Changing an antibody Fv against a bacterial winged helix-turn-helix protein

The binder covered a largely helical face of the target, a winged helix-turn-helix domain-containing protein, along with neighboring loops and the edge of a strand. This surface mixed aromatic and aliphatic side chains with charges of both signs. All structures and effects on binding were computed by structure prediction, not measured.

Target sequence: MAEERFQTLHPDPGKQGENIVKWKYEAVRAALLQQIPDQGEGALFSELPDGVRKALSPKQLDELGSVSWYVTTVKLDLEARGEIRRVSGRGPQRLLRNGD

Starting Fv: VH: EVQLVESGGGLVQPGGSLRLSCAASGYTSSSYFINWVRQAPGKGLEWMGWIFVDEGFTIYADSVKGRFTFSLDTSKSTAYLQMNSLRAEDTAVYYCARSWYNDTLDYWGQGTLVTVSS VL: DIQMTQSPSSLSASVGDRVTITCKASQNISKYLAWYQQKPGKAPKALIYSTSKLQSGVPYRFSGSGSGTDFTLTISSLQPEDFATYYCQQYYGSPSTFGQGTKVEIK

Modelled complex:
Amino acid sequence: MAEERFQTLHPDPGKQGENIVKWKYEAVRAALLQQIPDQGEGALFSELPDGVRKALSPKQLDELGSVSWYVTTVKLDLEARGEIRRVSGRGPQRLLRNGD
Amino acid sequence: EVQLVESGGGLVQPGGSLRLSCAASGYTSSSYFINWVRQAPGKGLEWMGWIFVDEGFTIYADSVKGRFTFSLDTSKSTAYLQMNSLRAEDTAVYYCARSWYNDTLDYWGQGTLVTVSS
Amino acid sequence: DIQMTQSPSSLSASVGDRVTITCKASQNISKYLAWYQQKPGKAPKALIYSTSKLQSGVPYRFSGSGSGTDFTLTISSLQPEDFATYYCQQYYGSPSTFGQGTKVEIK
């Protein structure tokens, strides 16, 4: 039977998101939001795949696929929806949650 | 048909720099990673990191952080590996390889040899 | 870093033999394990991902099993084109790491 799917968004107006299985979106979204702070320097993008990997259950990991790909895809969706933002500056990419 | 072709390898002195290219073709989407993997002569494979082709996000292995940089020219469908402060232990065949939603390296280029020697 | 240790380092076998190669991870990597075949002078070729899923176009004589820390690649009936070096790769943690390789040679 087909699983329910979710269409992600992309923050760039001319680009499309990805159509993915909904539970994969929800699991990765929840894990990302737990790791991205709302204050301070922000979370390093480069550390998010490992952090998400540690937050997911063994069963979720067995069925997910690429942690890095789903993290990247869902992260872009969260930016497009205004739930997180990139910290301005030139260094490695950092992310903050939007509080309000 | 997905194809990857590396170029730019050659002989370089210790302390020198070199830029490798990975030309990609046959793709309809940019939502994938180009991974760099190297293999020293007679040795195994070492993953160096990836670049996300759509946005240029990068992850590096610790062994190459600070000395090596991944970049893109999306107008030419080409990923680059800039190598600086080269050492003899960087002598290897350098491959680029695609990963996508399942993380396996399913398409590889033919490799390009970098030799770091006096 | 997660270390991947392959056994044996090399083996000699005849056409038709059943060949088993093992790969052990230094920590639990779930099922995030792939196998690659490499012939001299060539790029590696993906055989198996997610421990046991065959890559498209790979013959059914290749199979993978295991979970957690212990993984196995099996070739049920070795063919002349299977003499190569085989690598496992974990992609659970960053950095992704490969085993040191297993060379399968003609006996």

Numbering runs sequentially along each chain, without an antibody scheme. Binder residues are marked HC (heavy chain) or LC (light chain), and unmarked residues belong to the target. The parent sequence means the best design up to that point.

1. HC E55D, HC F57Y and LC S30Y came first. HC Glu55 had formed salt bridges with Lys15 and Arg86, HC Phe57 had contacted Phe45, Thr72, Leu76, Arg86 and Gln93, and LC Ser30 had hydrogen-bonded to Asp62. The variant was far inferior by the score. It could not be placed reliably, so any explanation, such as aspartate's shorter reach, was speculative.

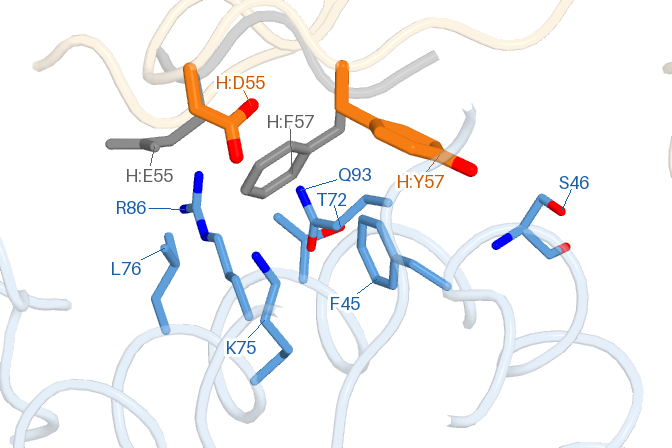
HC F57Y and E55D near Phe45, Thr72 and Arg86, with old side chains gray, new ones orange and target residues blue. The close-ups each come from a single predicted structure, whose polar contacts are dashed; some don't hold up in repeat predictions, and the text doesn't count them.

2. HC D103S, LC S30G and LC Y92R replaced residues that hydrogen-bonded to Ser66, Asp62 and Arg53, respectively. Binding was predicted to diminish sharply. Again no dependable pose emerged, although an arginine beside Arg53 might have been repelled.

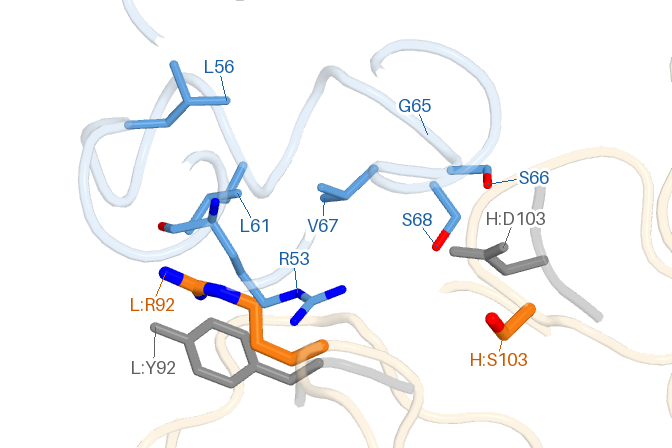
LC Y92R and HC D103S near Arg53 and Ser66, with the variant laid onto the earlier pose.

3. LC S30Y was paired with LC S94E, exchanging the serine bonded to Asp62 and another that only grazed Asp50 and Arg53. This variant was expected to be a stronger binder and became the parent sequence. LC Tyr30 lay against Pro58 and Leu61, while LC Glu94 made a salt bridge with Arg53 and a hydrogen bond to Ser68. Both nonpolar coverage and charge pairing may have helped.

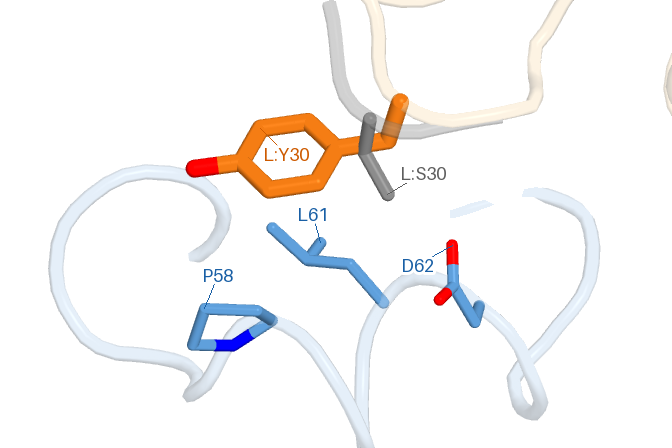
LC S30Y beside Pro58, Leu61 and Asp62.

4. LC Y30L and Y32W altered two tyrosines touching Leu61, the second also hydrogen-bonding to the Leu61 and Gly65 backbone. The pair was predicted to diminish binding. LC Leu30 kept the Pro58 and Leu61 contacts, but LC Trp32 lost both hydrogen bonds and contact with Val67, suggesting that the tyrosine hydroxyl mattered.

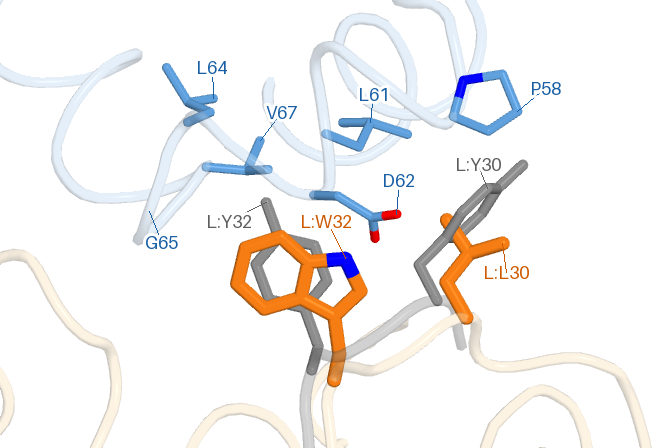
LC Y32W and Y30L around Pro58, Leu61, Gly65 and Val67.

5. Next came HC W100G, HC Y101P and LC G93I. Both aromatics had rested against Trp69, HC Tyr101 also shared a backbone hydrogen bond with Ser66, and LC Gly93 had scarcely reached Arg53. Superior by the score, this became the parent sequence. HC Gly100 made little contact, HC Pro101 kept the backbone bond and touched Trp69 and Tyr70, and LC Ile93 leaned against Arg53. A stiffer loop or the added packing could have outweighed the lost contacts.

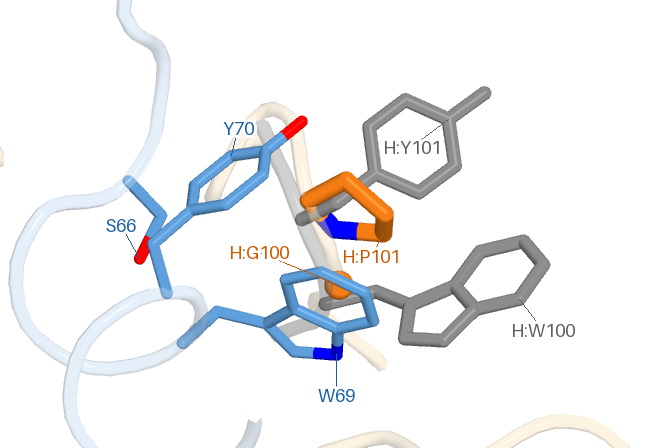
HC Y101P and W100G beside Ser66, Trp69 and Tyr70.

6. HC D103G removed an aspartate that by now had no consistent target contact. The change was predicted to boost binding and was carried forward. Glycine only brushed Ser66, so contacts did not explain the gain; shedding an unpaired charge or freeing the backbone might have.

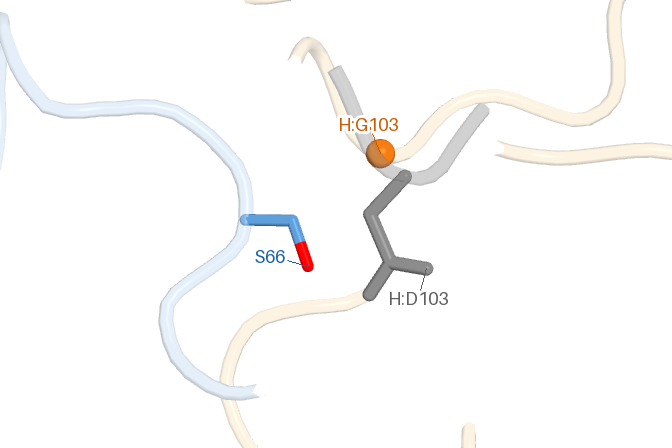
HC D103G next to Ser66.

7. HC F33Y, HC G100Y and LC I93Q changed a ring against Ser68 and Trp69, a glycine near Ser66 and Trp69, and an isoleucine against Arg53. A weaker binder was expected. HC Tyr33 hydrogen-bonded to Thr72 and the Ser68 backbone, HC Tyr100 bonded to Glu18, and LC Gln93 still touched Arg53. HC Ser31 lost its backbone bond to Glu18, and the new bonds may not have repaid the cost of burying polar groups.

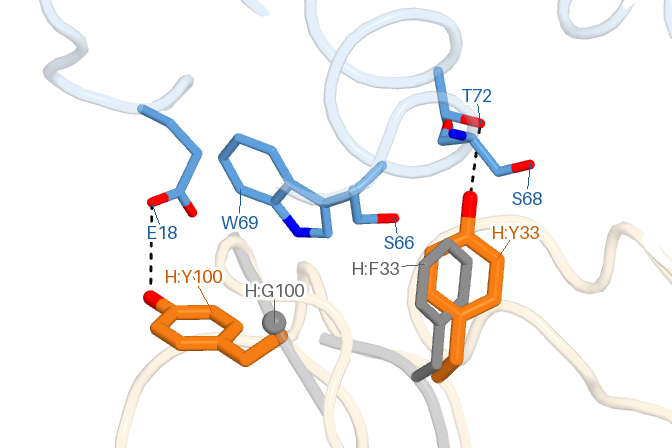
HC F33Y and G100Y among Glu18, Ser68, Trp69 and Thr72.

8. HC N102H replaced an asparagine at the fringe of Gly65 and Ser66. Predicted binding was essentially unchanged, and the parent sequence stayed. Histidine was just as peripheral, which probably explained the indifference.

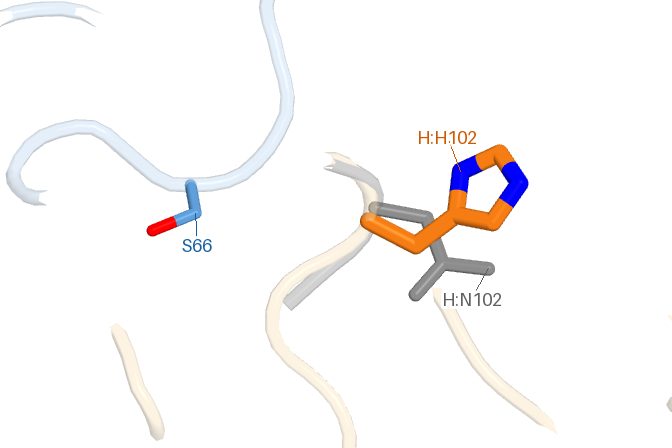
HC N102H near Ser66.

9. This variant combined HC S31V, HC F57Y and LC Y30F. The serine had bonded to Glu18 and Trp69, the phenylalanine had touched Phe45, and the tyrosine had covered Pro58 and Leu61. It was about level by the score and was not kept. HC Val31 retained the backbone bonds, trading a side-chain bond for packing against Glu18, Trp69 and Thr72. Both rings kept their partners, and HC Tyr57 added Ser46, so their hydroxyls seemed optional.

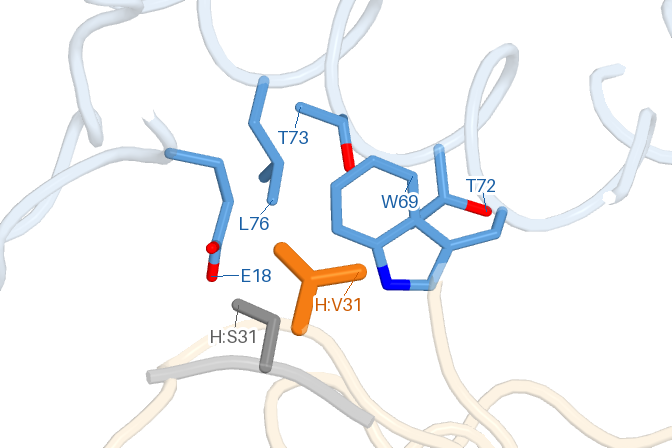
HC S31V beside Glu18, Trp69 and Thr72.

10. HC P101T, LC K31T and LC Y32L altered the proline against Trp69 and Tyr70, a lysine contacting Asp62, and the tyrosine bonded to Leu61 and Gly65. Together they were predicted to diminish binding. Both threonines preserved the old contacts, LC Thr31 adding a bond to Asp62. LC Leu32 nearly lost touch with the target, making it the likeliest cause.

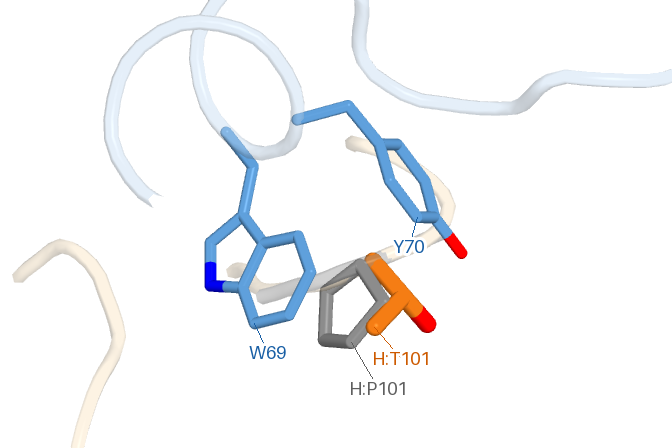
HC P101T against Trp69 and Tyr70.

11. HC F57I, HC G103D and LC Y92F affected residues touching Phe45, grazing Ser66, and contacting Arg53 and Leu61, respectively. The result was inferior by the score. HC Ile57 and LC Phe92 held the same partners, while HC Asp103 again found none. Undoing the change from variant 6 plausibly contributed.

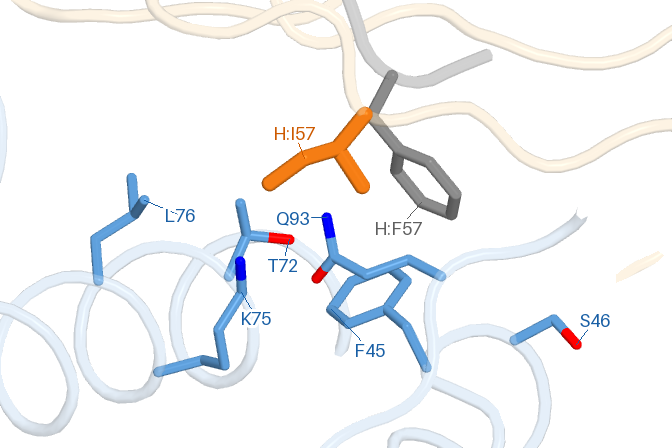
HC F57I near Phe45, Thr72 and Leu76.

12. HC S30I, HC F33Y and LC Y92E replaced a serine just reaching Glu18, the ring against Ser68 and Trp69, and the tyrosine spanning Arg53 and Leu61. The variant was expected to be a much weaker binder. HC Ile30 touched Lys15, and HC Tyr33 repeated its earlier hydrogen bonds. LC Glu92 formed a salt bridge with Arg53 but lost the backbone bond and Leu61 contact, perhaps a poor trade.

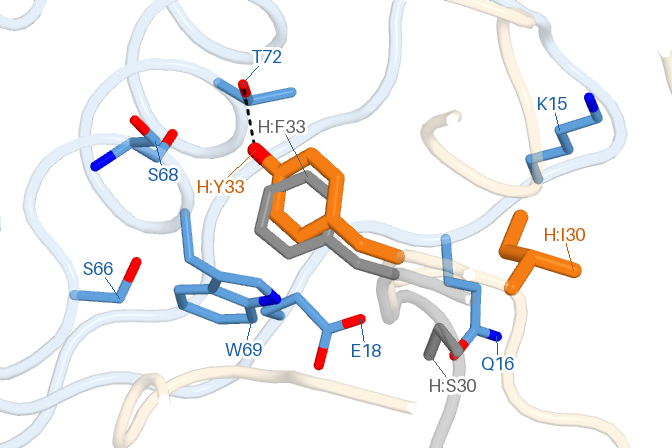
HC F33Y and S30I near Lys15, Ser68, Trp69 and Thr72.

13. LC Y92F, tested alone, took the hydroxyl off the ring against Arg53 and Leu61. It neither boosted nor diminished predicted binding appreciably, and was not adopted. All its contacts survived, suggesting that the ring and backbone did the work and that variant 11 suffered from its HC changes.

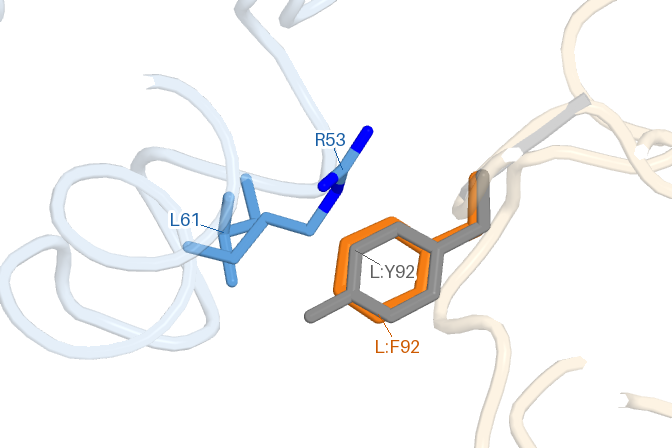
LC Y92F beside Arg53 and Leu61.

14. HC F33L and LC K31Y changed the ring against Ser68 and Trp69 and the lysine at Asp62. The score rated this variant inferior. HC Leu33 made no lasting contact, and LC Tyr31 touched Asp62 without the backbone hydrogen bond. Either loss could have been responsible.

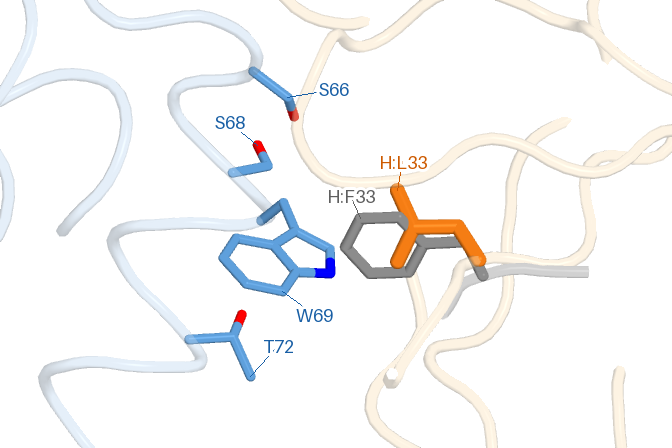
HC F33L near Ser68, Trp69 and Thr72.

15. HC S30R, HC G103Y and LC I93F enlarged two residues that skimmed Glu18 and Ser66, and the one against Arg53. A large drop in binding was predicted. HC Arg30 sat close to the like-charged Lys15, HC Tyr103 pressed against Ser66, and LC Phe93 lost steady contact. Backbone bonds to Glu18 and Asp62 also disappeared, consistent with repulsion or crowding disturbing the fit.

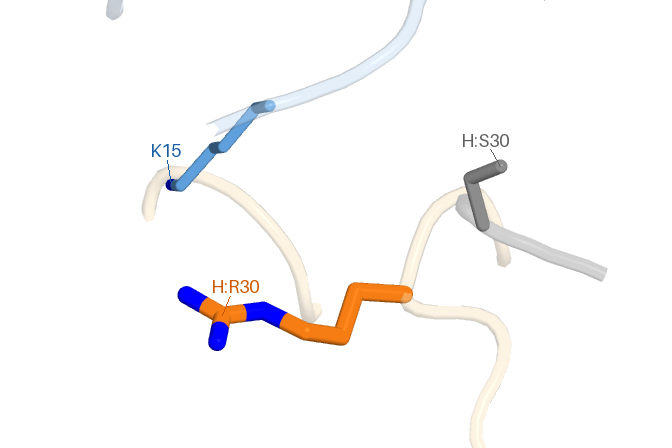
HC S30R near Lys15, with the old binder laid onto the new pose.

16. LC Y32I and Y92R replaced the tyrosine bonded to Leu61 and Gly65 and the one spanning Arg53 and Leu61. This variant was far inferior by the score. LC Ile32 hardly reached Leu61, and LC Arg92 kept only the backbone bond to Arg53. Uncovering Leu61 while putting a positive charge near Arg53 probably accounted for the drop.

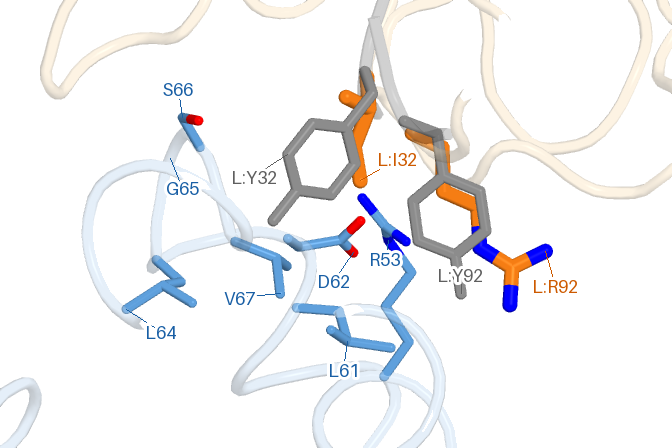
LC Y32I and Y92R around Arg53, Leu61, Gly65 and Val67.

The best design overall was variant 6, carrying HC W100G, Y101P and D103G with LC S30Y, G93I and S94E. It had a confidently modelled interface and was expected to be a far stronger binder than the starting Fv.

Final Fv: VH: EVQLVESGGGLVQPGGSLRLSCAASGYTSSSYFINWVRQAPGKGLEWMGWIFVDEGFTIYADSVKGRFTFSLDTSKSTAYLQMNSLRAEDTAVYYCARSGPNGTLDYWGQGTLVTVSS VL: DIQMTQSPSSLSASVGDRVTITCKASQNIYKYLAWYQQKPGKAPKALIYSTSKLQSGVPYRFSGSGSGTDFTLTISSLQPEDFATYYCQQYYIEPSTFGQGTKVEIK

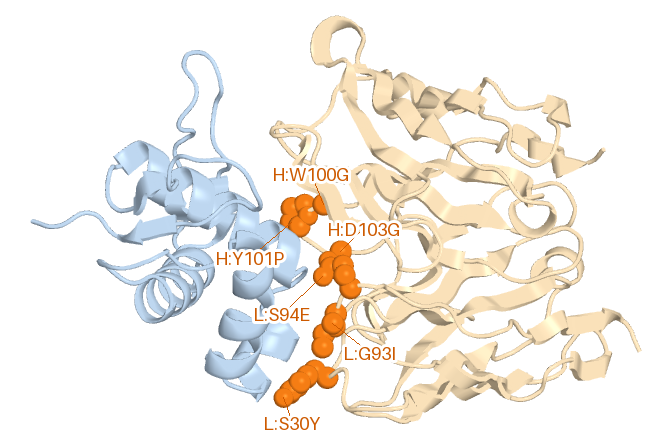
The final complex, with the target pale blue, the binder pale orange and side chains that differ from the start as orange spheres.

The predictions favored aromatic coverage around Leu61, with tyrosine or phenylalanine at LC 30 and LC 92, and specifically tyrosine at LC 32 to bond with the target backbone. Arg53 was well served by LC Ile93 and Glu94, and Asp62 by LC Lys31. Around Ser66 and Trp69, they favored HC Phe33 and a compact loop with HC Gly100, Pro101 and Gly103. HC Ser31 bonded to Glu18, HC Phe52 and Phe57 met Thr72, Leu76 and Phe45, and the acidic HC Asp54 and Glu55 paired with Lys15 and Arg86.

The predictions argued against positive charge near Arg53 or Lys15, aspartate or bulk at HC 103, and replacing HC Phe33, LC Tyr32 or the ring at LC 92. Most of these preferences came from combined changes, so only the gain from HC D103G and the neutrality of HC N102H and LC Y92F were established individually in the predictions.